Antibody Fv mutants against a bacterial DUF1488 family protein

The target is a bacterial DUF1488 family protein: MNQGIIFSDLCQWQAESNRLKFMAQQQGVNIPCYVGLQRMQQLSGKVFLEEQEILSLFEQWRFDFEDEAEALIEQECFNDSGEIELPESV

The starting Fv, with heavy (HC) and light (LC) chains each numbered sequentially: VH: QVQLVQSGAEVKKPGSSVKVSCKASGGIFSLFVLHWVRQAPGQGLEWMGEIEVRFGEADYNQRFKGRVTITADESTSTAYMELSSLRSEDTAVYYCARKELQQRSIPFDIWGQGTLVTVSS VL: DIVMTQTPLSLSVTPGQPASISCRSSQSLLNLRGRSKLHWYLQKPGQSPQLLIYEASNRFSGVPDRFSGSGSGTDFTLKISRVEAEDVGVYYCMQKFRSPATFGQGTKLEIK

All structures and binding effects here are computed, not measured.

The first mutant is LC F97L, in CDR-L3, where Phe97 rests against the target's helical Glu59 and Gln60. It is predicted to bind about as well as the starting design, which remains the incumbent. Leu97 finds no lasting contact, so the ring seems dispensable, although new HC contacts with target Ile6, Asp9 and Gln25 may compensate.

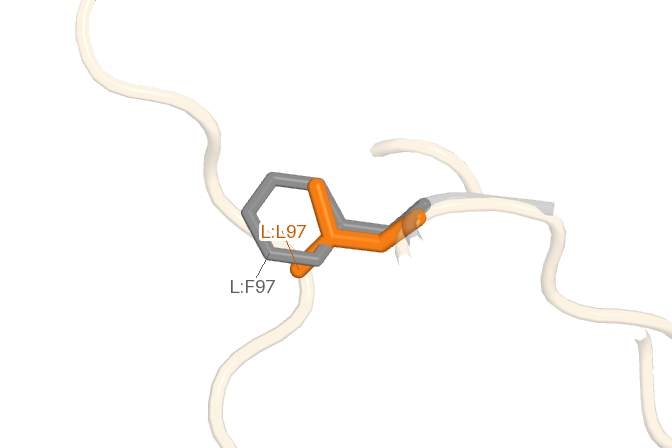
LC F97L, with the old side chain gray and the new one orange; target residues, blue elsewhere, are too distant to be drawn. Throughout, dashed lines are the polar contacts of just the one model drawn; only those that persist from model to model count as bonds in the text.

HC F55N changes a CDR-H2 ring that lies across target Ile6, Phe7, Ser8, Met23, Ala24 and Gln25, mostly strand residues. Predicted binding deteriorates sharply. The mutant cannot be placed reliably on the target, and a small polar amide is probably a poor substitute for the broad nonpolar ring.

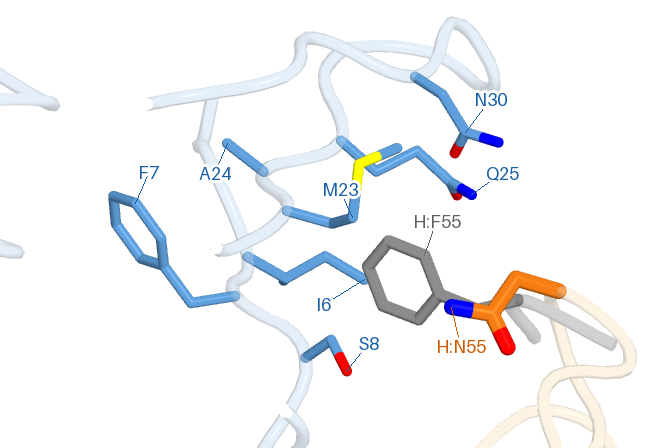
HC F55N, overlaid on the incumbent's pose, with target Ile6 to Ser8 and Met23 to Gln25.

HC F55I puts a branched aliphatic residue in place of the same strand-covering ring. Introduced into the incumbent, it produces a large loss in predicted binding. No trustworthy pose emerges, but the result suggests that hydrophobicity alone is insufficient and that size or flatness matters.

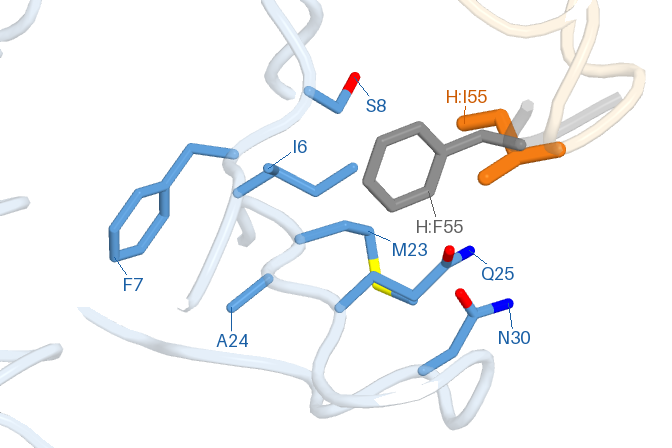
HC F55I, overlaid on the incumbent's pose, near target Ile6, Phe7, Met23 and Gln25.

In HC E52L + HC R104F + LC N31H, the outgoing Glu52 hydrogen-bonds to target Ser8 and the Asp9 backbone and touches Leu10. HC Arg104 meets target Phe63 and Glu66, while LC Asn31 only grazes target Glu59, Gln60 and Phe63. The combination is expected to weaken binding greatly. Its contacts are uncertain. Losing hydrogen bonds and a salt bridge is a plausible cause, but no single mutation can be blamed.

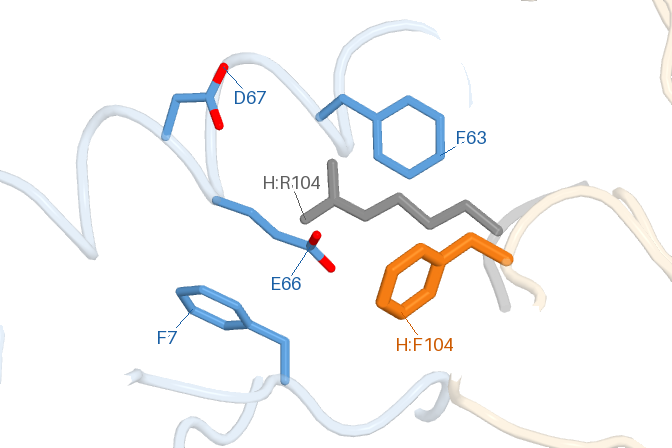
HC R104F, overlaid on the incumbent's pose, with target Phe7, Phe63, Glu66 and Asp67.

HC D59R reverses the charge of a CDR-H2 residue that leans on target Leu10. The modelled outcome is a strongly destabilized complex. There is no dependable pose to inspect, but arginine's length or charge may be hard to accommodate beside this target loop.

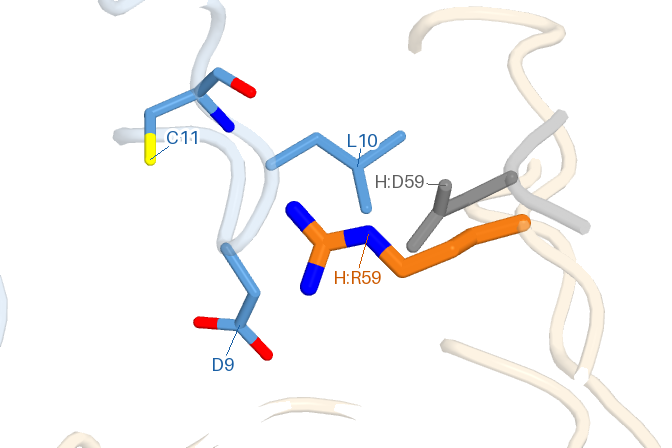
HC D59R with target Asp9, Leu10 and Cys11.

HC F55Y adds a hydroxyl to the ring that covers the target strands around Ile6 and Met23. Computed binding comes out far weaker than for the incumbent. Again the placement is unresolved. The site may lack room or a polar partner for the hydroxyl, which, with the asparagine and isoleucine results, points to a close fit around phenylalanine.

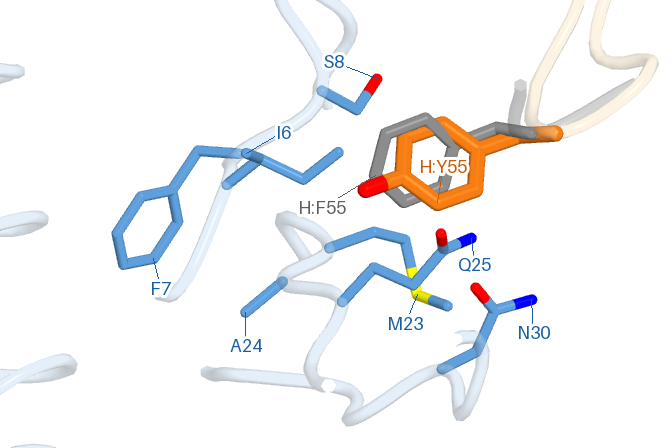
HC F55Y, overlaid on the incumbent's pose, near target Ile6, Ser8, Met23 and Asn30.

HC D59E + HC R104I + LC L32Y alters residues that touch, respectively, target Leu10, Phe63 and Glu66, and Gln60 and Trp61. This mutant is predicted to bind worse. All three positions keep their packing, and LC Tyr32 adds a backbone hydrogen bond to target Gln60, but HC Ile104 cannot form the salt bridge to target Glu66. That loss may be responsible, though the mutations are not separated.

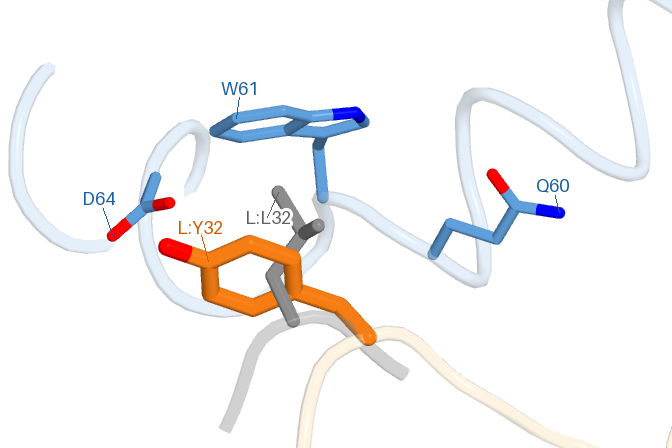
LC L32Y with target Gln60, Trp61 and Asp64.

LC R33K shortens a CDR-L1 residue that lies against target Phe63 and forms salt bridges with Asp64 and Asp67. Predicted binding improves, and the mutant becomes the incumbent. Lys33 touches target Gln60 instead. The HC gains contacts with target Ile6, Asp9 and Gln25, while some packing on Glu59, Trp61 and Phe63 is lost. The same gains accompany the neutral LC F97L, so the contacts do not readily explain the improvement.

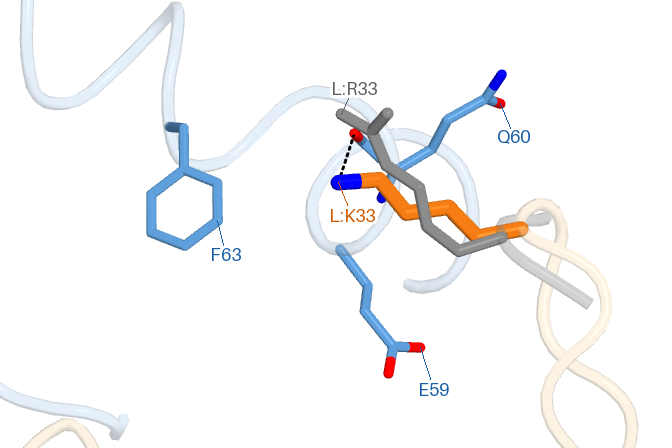
LC R33K, with the old binder overlaid on the new pose, beside target Glu59, Gln60 and Phe63.

LC L32N replaces a leucine that now sits against target Ser56, Leu57 and Gln60. In the incumbent it produces a large predicted gain in binding and is carried forward. Asn32 contacts target Gln60 and Trp61, forms a backbone-to-backbone hydrogen bond with Gln60 and also hydrogen-bonds to Asp64. Contacts shift elsewhere too, with HC Arg104 releasing target Asp9 and returning to Phe63. A compact hydrogen-bond donor probably suits this polar helical surface, and the earlier Tyr32 lacks the bond to Asp64.

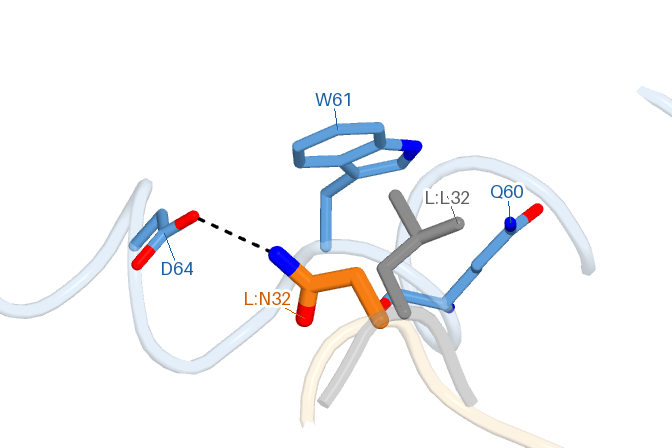
LC L32N, with the old binder overlaid on the new pose, beside target Gln60, Trp61 and Asp64.

LC N31L changes the neighboring asparagine, which now rests on target Gln60. It is expected to leave binding about as is, and is not kept. Leu31 only skims target Glu59, Gln60 and Phe63, and other LC contacts are traded, suggesting that the amide contributes little.

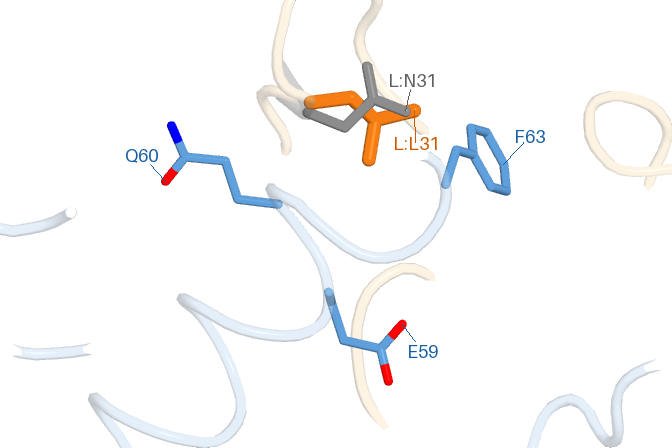
LC N31L with target Glu59, Gln60 and Phe63.

LC K33R restores arginine where the incumbent's lysine now pairs with target Asp64. The modelled stability of the complex is essentially unchanged, so lysine stays. Arg33 keeps that salt bridge and adds contacts with target Phe63 and Asp67. Lysine's earlier advantage apparently depends on context, and beside LC Asn32 either cation serves.

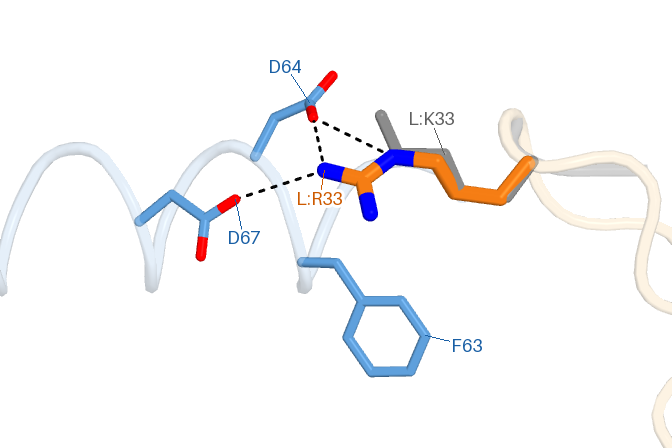
LC K33R with target Phe63, Asp64 and Asp67.

HC R104G removes the CDR-H3 side chain that lies on target Phe63 and pairs with Glu66. Predicted binding comes out weaker than for the incumbent. Gly104 holds no persistent contact. The missing packing and charge pair are likely causes, possibly along with a more flexible loop.

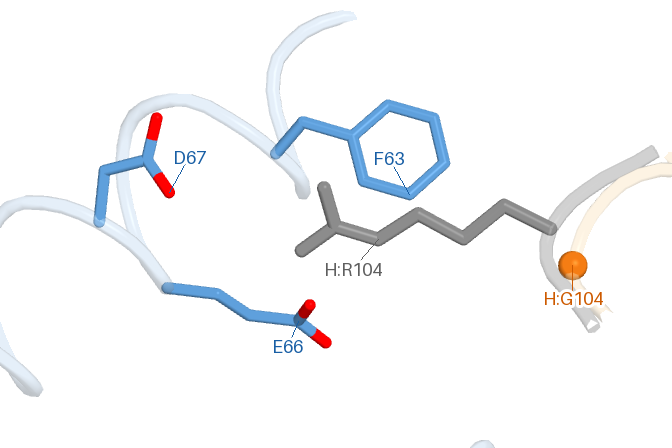
HC R104G with target Phe63, Glu66 and Asp67.

In HC R54L + HC A58Y + LC R35A, the outgoing Arg54 lies against target Ile6 and Gln25, while Ala58 and Arg35 merely brush target Leu10 and Phe63, respectively. This mutant is predicted to bind better and becomes the incumbent. HC Leu54 keeps the packing and adds a backbone hydrogen bond to target Gln25, HC Tyr58 stays marginal, and LC Ala35 has no stable contact. HC Arg104 gains a salt bridge to target Asp9 but approaches the like-charged Arg62. Leucine may suit the nonpolar Ile6 surface, but the credit belongs to the set.

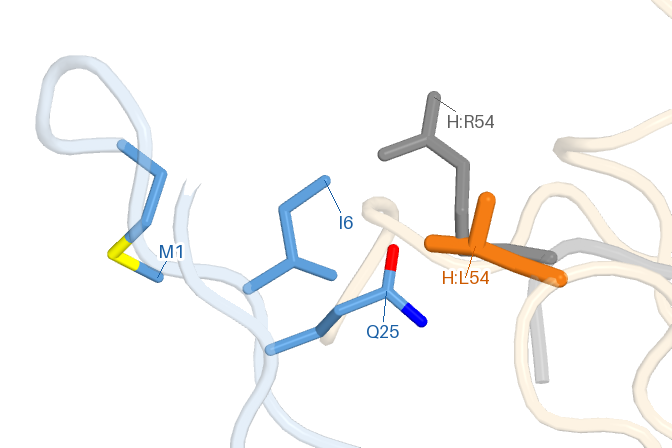
HC R54L with target Met1, Ile6 and Gln25.

HC E52D + HC L54I + HC F55L makes conservative changes to residues covering the target's Ser8 to Leu10 loop and adjacent strands. Computed binding deteriorates greatly. Asp52 and Ile54 retain their predecessors' contacts, but Leu55 reaches only target Ser8, Met23 and Asn30. HC Lys99 and Arg104 also lose their salt bridges to target Asp9. Loss of the ring would fit the other HC Phe55 mutants as an explanation, although it is not isolated here.

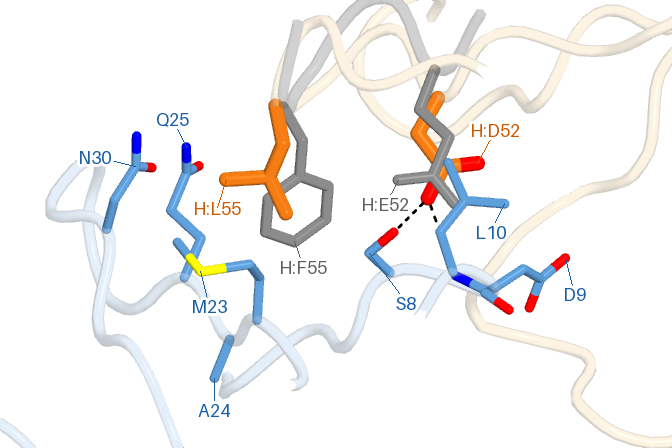
HC E52D + HC F55L with target Ser8 to Leu10, Met23 to Gln25 and Asn30.

LC R98D reverses the charge of a CDR-L3 residue that hydrogen-bonds to target Gln52 and Ser56 and touches Leu55. It produces no appreciable change in predicted binding and is not kept. Asp98 retains only the packing and hydrogen bond with target Ser56, so a positive charge seems unnecessary here.

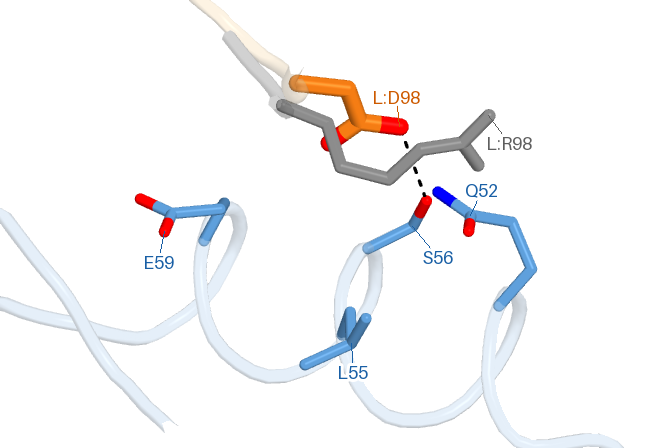
LC R98D with target Gln52, Leu55, Ser56 and Glu59.

The best design carries HC R54L + HC A58Y + LC L32N + LC R33K + LC R35A and is predicted to bind far better than the start: VH: QVQLVQSGAEVKKPGSSVKVSCKASGGIFSLFVLHWVRQAPGQGLEWMGEIEVLFGEYDYNQRFKGRVTITADESTSTAYMELSSLRSEDTAVYYCARKELQQRSIPFDIWGQGTLVTVSS VL: DIVMTQTPLSLSVTPGQPASISCRSSQSLLNNKGASKLHWYLQKPGQSPQLLIYEASNRFSGVPDRFSGSGSGTDFTLKISRVEAEDVGVYYCMQKFRSPATFGQGTKLEIK

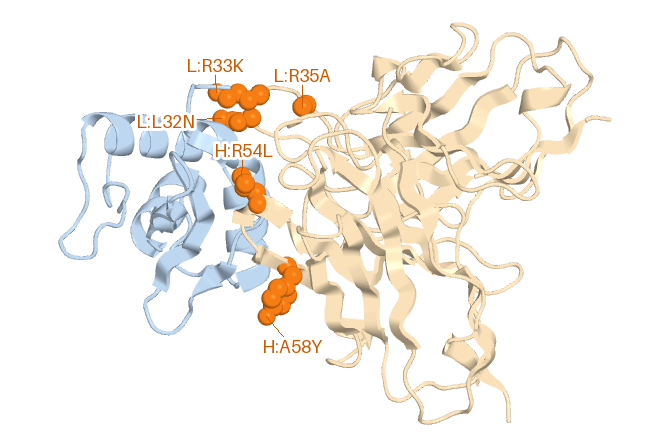
The final complex, with the target pale blue, the binder pale orange and side chains that differ from the start as orange spheres.

The predictions favor a binder that spans the target's strands and its acidic helical face. On the strands they favor phenylalanine at HC 55, with leucine accepted beside it at HC 54. At the target's Ser8 to Leu10 loop, the best design keeps HC Glu52 for hydrogen bonds, HC Asp59 for packing and the untested HC Lys99 for a salt bridge. On the helical face the preferences are asparagine at LC 32, reaching target Gln60 and Asp64, and arginine at HC 104, reaching target Phe63 and Glu66. With that asparagine present, LC 33 takes lysine or arginine, and LC 31, 97 and 98 each tolerate the substitution tried alone. The changes to avoid are smaller or hydroxylated residues at HC 55, arginine at HC 59 and removal of the HC 104 side chain.